# Mutations in a minibinder designed against an anti-sigma F factor antagonist

The target was an anti-sigma F factor antagonist from Alicyclobacillaceae, a member of a protein family that regulates bacterial sporulation. The sequence used may represent one domain.

Target sequence: MKVQIETMNRGAMMVATLHGELDHHAAENVRGTLDREIEATKVDCLILDLRGVTFMDSSGLGVILGRYKKMQAISGELVVTSLSKPVERLFEMSGLHKIMKIYKDRETAIKALKEVTK

The site was mostly helical. It included the nonpolar target residues L61, L65, M93, L96 and I99, the small residues S58, S59, G62, G66, S94 and G95, and the basic residues R31, R67, K69 and K98. The starting binder, 94 residues long, faced it mainly with helices 2 and 3.

Starting binder: SVKEVKALREIKDPDTLDVLAALLAFALARYARGEVTEEEAERWIRRQFREIHVTDERELDLLMEELRRIVREAGDDVEELRRRIRALFDYIRQ

This is the structural model for those sequences.
């Protein structure tokens, strides 16, 4: 599991791109990396780009819920993009799709969130 | 008494409670099927509560006691587990 962090929109927006399997083994590292970056930048919006996520389990869903709550605590927003069909099904089964916006790709999410964060 | 878990009252969004109940139901079902040990399931569940700011160890102990009762009664039935866990949250928040 690899996490790439990009900031944009003068630091108001962060894109975290995940690659690999987001499972029990990866969860702690991903959580730690995202929390450090959120705390350092205090972004308004976090985009989780899941295009490279080949597998996810309930530990991965827990990481995402926890980051949703962390963004809520700083009055920010969390969105997700580029869900594979298996991951999309997990979001639907858990109800995560009811609490956060899901975009087809990061370009669409960036455009939509730039309209709000300006 | 589990009604002493006041931290759950701070969660205003019912959809967030539904997601949490689903995640806990998945974990309890895995435990009931023998896919993880009780200790592994409990550690993971406590972490999920802490992630949503339920951090007091006494409150976590009370929640775990209720979840053990729920899994004894519902087994590995995810939908029944989810329903009972959500009902527990609603009871606490009254």
């Amino acid at each position: 599991m690899k996490v790439q962090i990009e900031t944009m929109n003068r630091g108001a927006m962060m894109v975290a791109t995940l690659h690999g399997e987001l499972d029990h083994h990866a969860a702690e590292n991903v959580r730690g990396t995202l929390d450090r970056e959120i705390e350092a930048t205090k972004v308004d919006c976090l985009i989780l780009d899941l295009r490279g996520v080949t597998f996810m389990d309930s530990s991965g869903l827990g990481v995402i819920l926890g980051r949703y709550k962390k963004m809520q605590a700083i009055s920010g927003e969390l969105v997700v993009t580029s869900l594979s069909k298996p991951v999309e099904r997990l979001f639907e089964m858990s109800g995560l799709h009811k609490i956060m916006k899901i975009y087809k790709d990061r370009e669409t999410a960036i455009k939509a969130l730039k309209e709000v964060t300006k | 008494s589990v009604k002493e878990v006041k931290a759950l009252r701070e969660i205003k969004d019912p959809d967030t409670l539904d997601v949490l109940a689903a995640l806990l139901a998945f974990a309890l079902a895995r435990y009931a099927r023998g896919e993880v040990t009780e200790e592994e399931a409990e550690r993971w569940i406590r972490r999920q509560f802490r992630e949503i700011h339920v951090t007091d160890e006494r409150e976590l102990d009370l929640l775990m006691e209720e979840l053990r009762r729920i899994v004894r009664e519902a087994g590995d039935d995810v939908e029944e587990l989810r329903r009972r866990i959500r009902a527990l949250f609603d009871y606490i928040r009254q």

All structures and binding outcomes here come from computation, and none was measured experimentally. Each mutant was made from the best design so far and compared with it. Mutated positions always belong to the binder, and target residues are labelled as such.

## Mutant 1: L to M at position 23, R to L at position 47, E to D at position 51, R to Y at position 82

This mutant ranked far lower than the starting design, which was retained. Originally, L23 lay against target L61 and L65, E51 formed salt bridges with target R31 and R67, and R82 hydrogen-bonded to the target M93 backbone. R47 sat near the like-charged target R31. The mutant could not be placed reliably, so no contacts were available to explain the result.

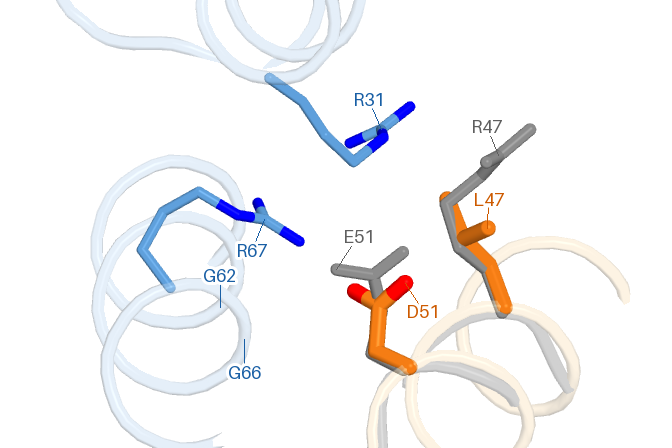
E to D at position 51 and R to L at position 47, overlaid on the earlier pose near target R31, G62, G66 and R67, with old side chains gray, new ones orange and target residues blue. In every panel, a dashed line is a polar contact in that particular model; some don't hold up in repeat predictions, and the text doesn't count them.

## Mutant 2: D to Q at position 15, L to I at position 23, E to S at position 51

A large predicted loss left the starting design in place. D15 had rested against target K98, and L23 against target L61 and L65. Serine could not reproduce the salt bridges of E51, which may have mattered, but no dependable model of the complex emerged.

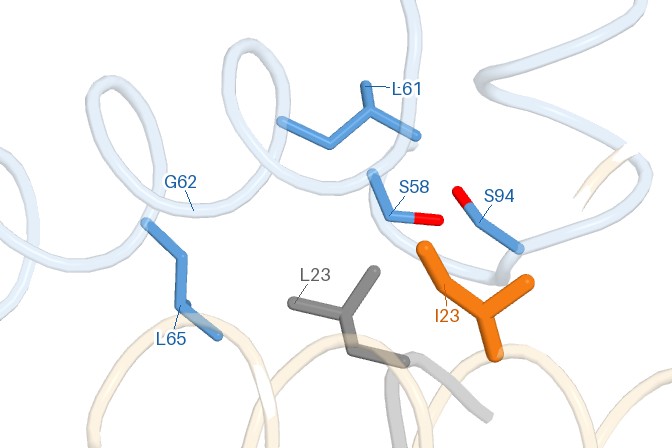
L to I at position 23, with target S58, L61, G62, L65 and S94.

## Mutant 3: T to V at position 16, A to E at position 27

The pair ranked higher and became the best design so far. Both positions lay in helix 2. T16 had only grazed the target, whereas valine, similar in shape but nonpolar, packed against target I99. A27 had made no stable contact, while the longer E27 reached a hydrogen bond with target H24. Either contact could have contributed.

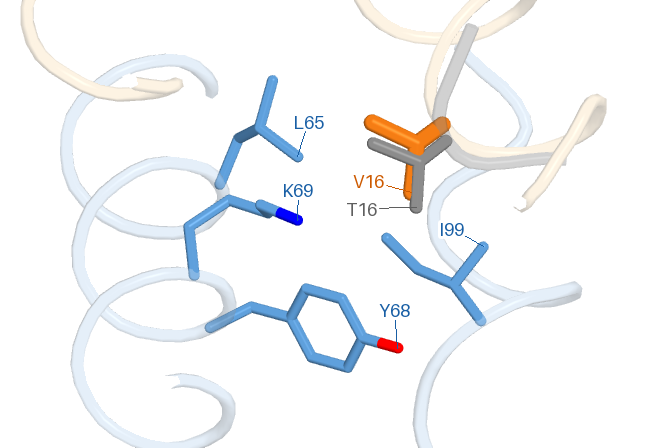
T to V at position 16, with target L65, Y68, K69 and I99.

## Mutant 4: V to W at position 19, E to A at position 27, W to F at position 44

This combination was far inferior by the score and was discarded. V19 had nestled among target L65, G95 and L96, where tryptophan may have been too bulky. The other mutations removed the groups that hydrogen-bonded to target H24 and S59. With no credible binding arrangement, the cause remained uncertain.

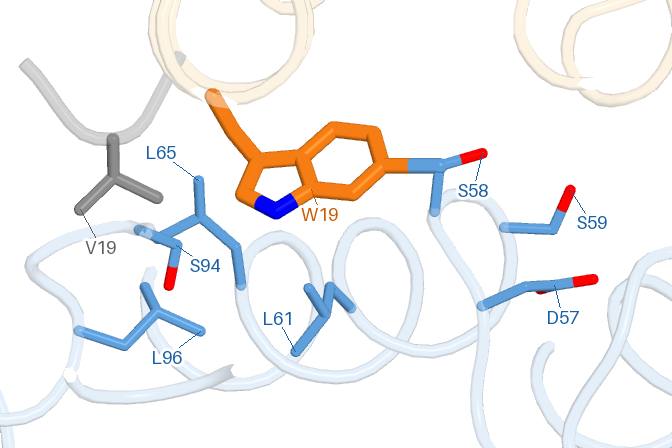
V to W at position 19, with target residues including L61, L65, S94 and L96.

## Mutant 5: D to A at position 13, D to N at position 15, D to N at position 18, Q to V at position 48

The mutant was expected to be a weaker binder and was not kept. N15 still met target K98 but lost the contact D15 had made with target I99. Loop position 13 and helix 3 position 48 lost marginal contacts, and position 18 still brushed target S94. Removing three acids may have reduced attraction to this largely basic site.

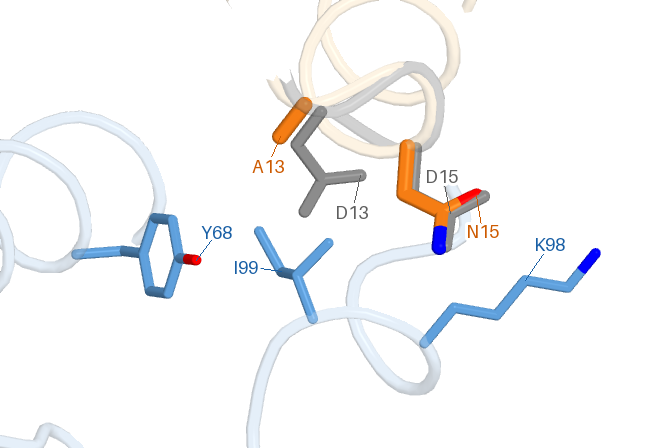
D to N at position 15 and D to A at position 13, with target Y68, K98 and I99.

## Mutant 6: L to E at position 23, R to I at position 47

The ranking was essentially unchanged, and mutant 3 remained the best design so far. E23 preserved leucine's packing against target L61 and L65 and added a hydrogen bond to the target G62 backbone. I47 gave up a salt bridge with target E28 but removed a positive charge beside target R31. These effects may have offset one another.

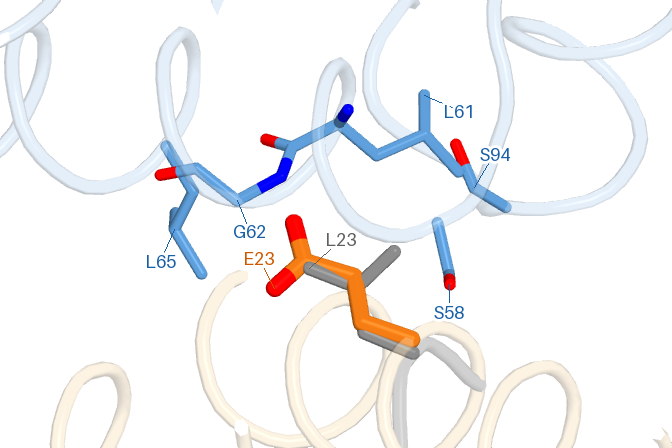
L to E at position 23, with target S58, L61, G62, L65 and S94.

## Mutant 7: L to I at position 23, E to D at position 51, R to I at position 93

A predicted gain made this the best design so far. I23 retained target L61, while binder L20 took up the contact with target L65. The shorter D51 kept both salt bridges, to target R31 and R67. Position 93, in helix 5, had no stable target contact before or after. These modest shifts did not clearly explain the gain. I23 and D51 had each appeared in a much poorer mutant, so neither was prohibitive in every context.

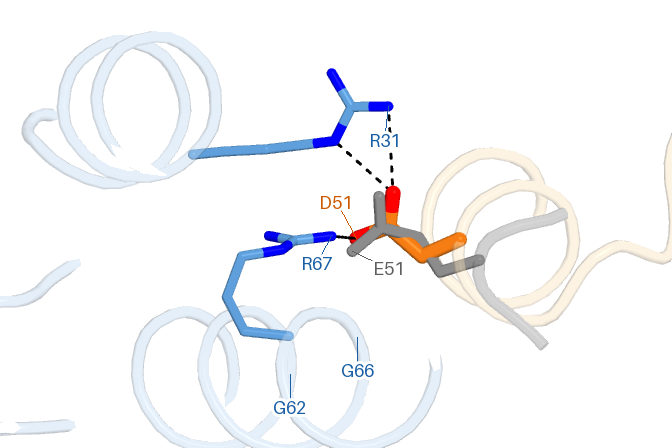
E to D at position 51, with target R31, G62, G66 and R67.

## Mutant 8: F to I at position 26, W to T at position 44, D to W at position 51, R to F at position 82

This set ranked worse than mutant 7 and was dropped. W51 spread across target A27, R31, G62 and V63 but sacrificed both salt bridges. I26 exchanged target L61 for S58, T44 scarcely reached target S59, and F82 lost the hydrogen bond to the target M93 backbone. The new packing apparently did not compensate for these losses.

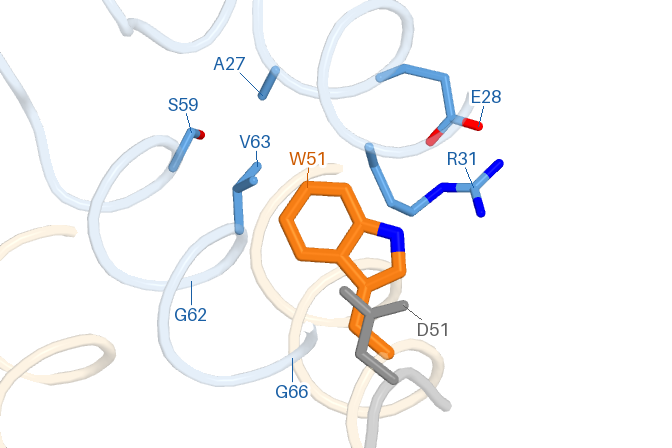
D to W at position 51, with target residues including A27, R31, G62 and V63.

## Mutant 9: V to Y at position 16, I to S at position 23

Weaker binding was predicted, so mutant 7 stood. Y16 left target I99 for L65, Y68 and K69. S23 still touched target L61 but offered much less nonpolar surface than isoleucine. Binder W44 also lost its hydrogen bond to target S59. Either mutation could have been responsible.

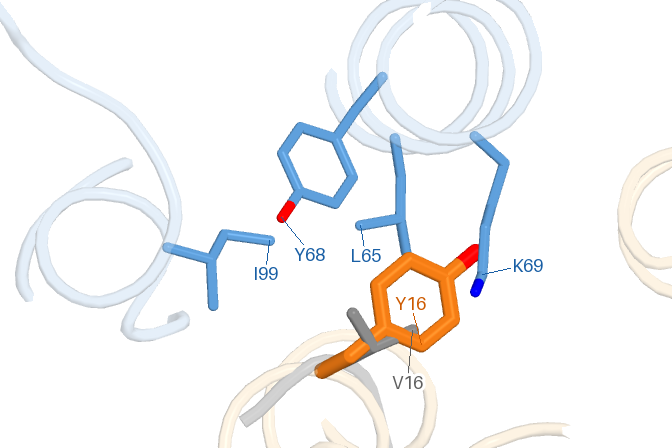
V to Y at position 16, with target L65, Y68, K69 and I99.

## Mutant 10: E to A at position 27, W to F at position 44, I to V at position 52

The mutant ranked about level with mutant 7 and was not adopted. A27 lost hydrogen bonds to target H24 and S58. F44 still covered target S58 and S59, without a hydrogen bond, and V52 kept target L65 and K69. New contacts, including binder H53 against target K69, may have compensated. Because A27 and F44 were tolerated here, W19 became the likelier problem in mutant 4, although the backgrounds differed.

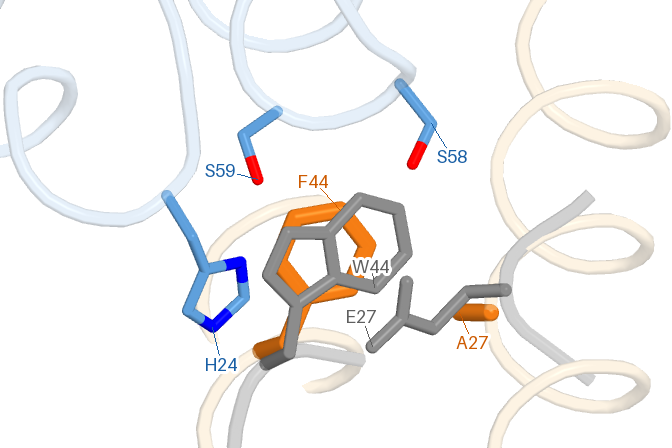
W to F at position 44 and E to A at position 27, with target H24, S58 and S59.

## Mutant 11: I to W at position 23, E to L at position 27

The pair ranked far lower and was rejected. The binder adopted a different pose, in which W23 left target L61 for D57, S58 and L90 and hydrogen-bonded to the target M56 backbone. L27 kept none of glutamate's contacts. Tryptophan may have been too large for the original arrangement.

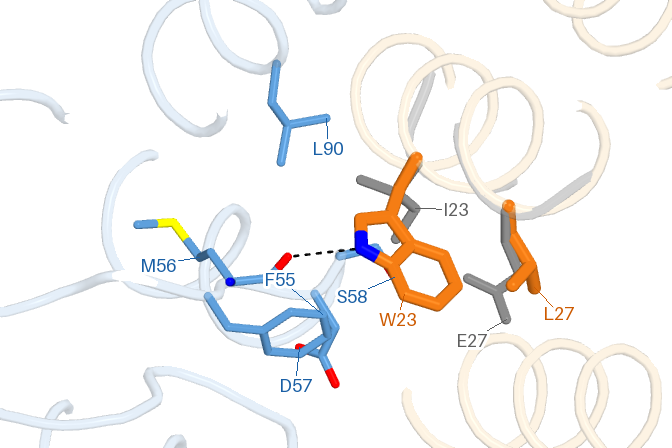
I to W at position 23 and E to L at position 27, with the old binder overlaid on the new pose near target F55, M56, D57, S58 and L90.

## Mutant 12: V to I at position 19, R to E at position 30

No appreciable change was predicted, and mutant 7 was retained. I19 kept target L65, G95 and L96 and extended to I99. Position 30 traded a hydrogen bond with target H24 for one with S58, but now placed an acid near target D57. Added packing may have balanced that repulsion and the loss of binder W44's hydrogen bond.

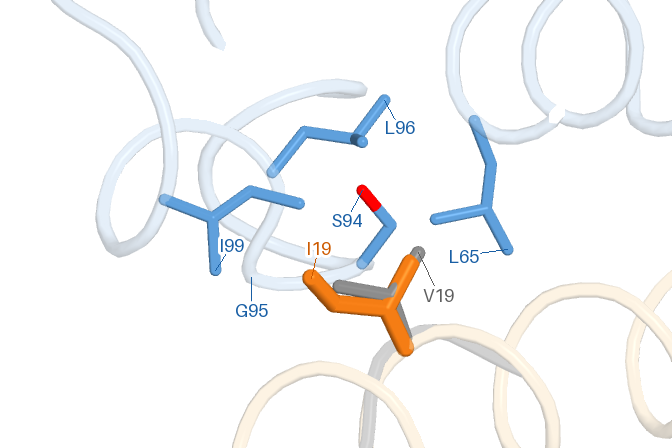
V to I at position 19, with target L65, S94, G95, L96 and I99.

## Mutant 13: A to E at position 22, I to D at position 23, R to Q at position 82

This mutant was expected to be a much weaker binder and was set aside. A22 had packed against target S94, I23 against target L61, and R82 had bonded to the target M93 backbone. Burying two adjacent acids could be costly, although E23 had been tolerated in mutant 6. No trustworthy pose was obtained to test that explanation.

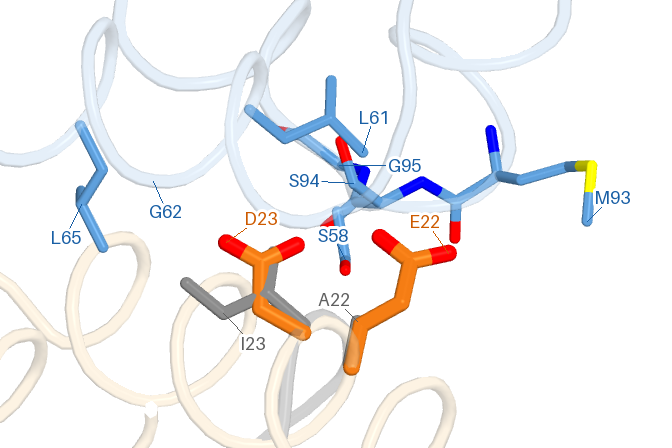
I to D at position 23 and A to E at position 22, overlaid on the earlier pose near target residues including L61, L65 and S94.

## Mutant 14: V to W at position 16, L to A at position 20, E to Q at position 27

The result was inferior by the score, leaving mutant 7 ahead. Like tyrosine earlier, W16 moved from target I99 to L65, Y68 and K69. The small A20 almost lost target L65, and Q27 kept the hydrogen bond to target S58 but not H24. Binder D15 and W44 also lost contacts, suggesting a less favorable seating of the helices.

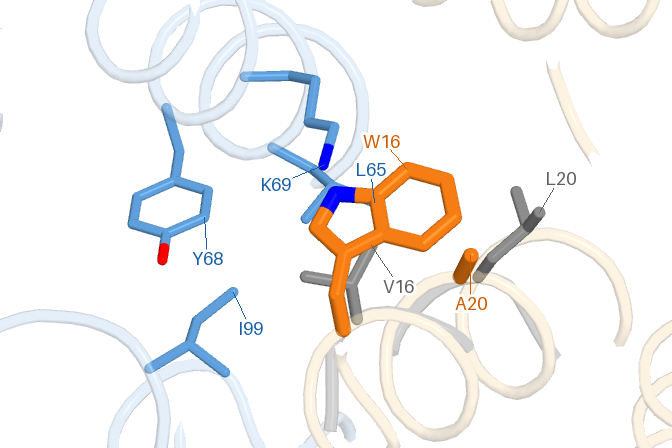
V to W at position 16 and L to A at position 20, with target L65, Y68, K69 and I99.

## Mutant 15: R to N at position 30, D to G at position 51

These mutations gave a predicted loss and were not carried forward. N30 lost the hydrogen bond to target H24 and only skimmed S58. G51 abolished the salt bridges with target R31 and R67, and glycine also tends to destabilize helices. Since replacing R30 had been tolerated in mutant 12, position 51 was the more plausible cause.

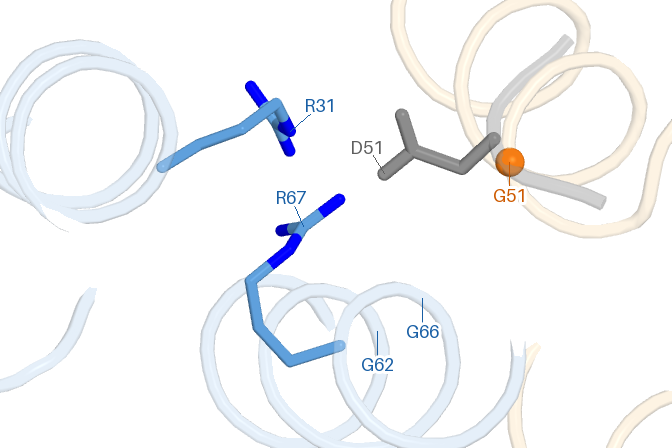
D to G at position 51, with target R31, G62, G66 and R67.

## Mutant 16: D to L at position 15, W to V at position 44, Q to D at position 48, I to L at position 52

Superior to mutant 7 by the score, this became the best design so far. L15 kept target K98 and gained I99, which binder V16 relinquished. V44 retained only its packing against target S59. D48 lay near target R31, a suitable neighbor for an acid, but made little contact. L52 preserved target L65 and K69. Binder I23 now also reached target S58, G62 and L65, perhaps reflecting a closer fit, though no single mutation could be credited.

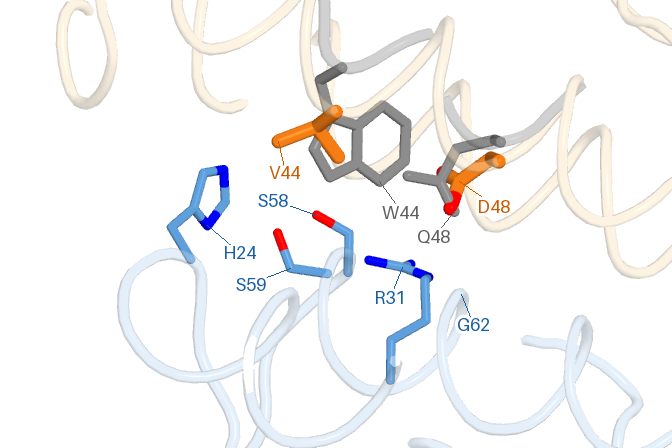
W to V at position 44 and Q to D at position 48, with target H24, R31, S58, S59 and G62.

## Mutant 17: R to Q at position 30, E to D at position 40

The ranking barely moved, and mutant 16 was kept. Q30 exchanged a salt bridge with target D57 for a hydrogen bond to S58, while the shorter D40 no longer reached target H24. Neither original contact appeared essential.

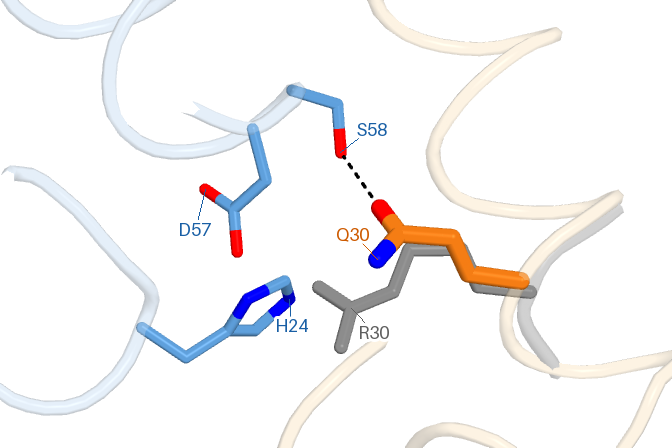
R to Q at position 30, with target H24, D57 and S58.

## Final design and the preferences of the target

Mutant 16 was the overall best, combining its own mutations with those of mutants 3 and 7. It ranked far higher than the starting design, and its interface was predicted with confidence.

Final binder: SVKEVKALREIKDPLVLDVLAAILAFELARYARGEVTEEEAERVIRRDFRDLHVTDERELDLLMEELRRIVREAGDDVEELRRRIRALFDYIIQ

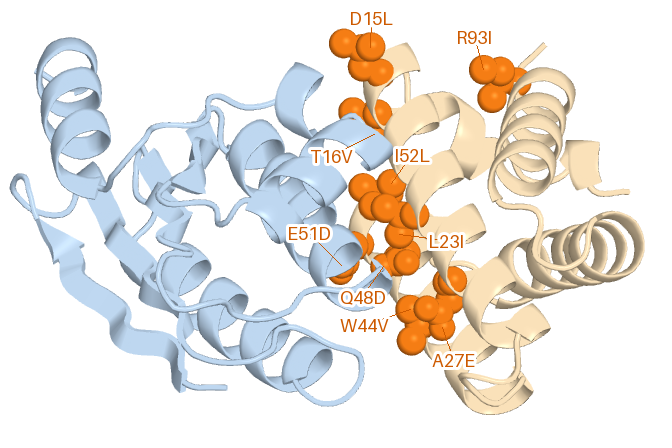
The final complex, with the target pale blue, the binder pale orange and side chains that differ from the start as orange spheres.

The predictions favored a nonpolar face on binder helix 2. L15, V16, V19, L20, A22, I23 and F26 together covered target L61, L65 and the stretch from M93 to I99, while L52 in helix 3 met target L65 and K69. Medium aliphatic side chains suited positions 15, 16, 19, 20, 23 and 52, with a small residue at 22 and an aromatic one at 26.

They also favored an acid at binder position 51, facing target R31 and R67, and arginine at 82, bonding to the target M93 backbone. Every mutant lacking either ranked lower. Binder positions 27, 30, 40, 44 and 47 were more permissive.

The predictions argued against large aromatics at binder positions 16, 19 and 23, serine or aspartate at 23, and stripping several acids from around positions 13 to 18. Because mutations were always made in groups, these preferences remained inferences.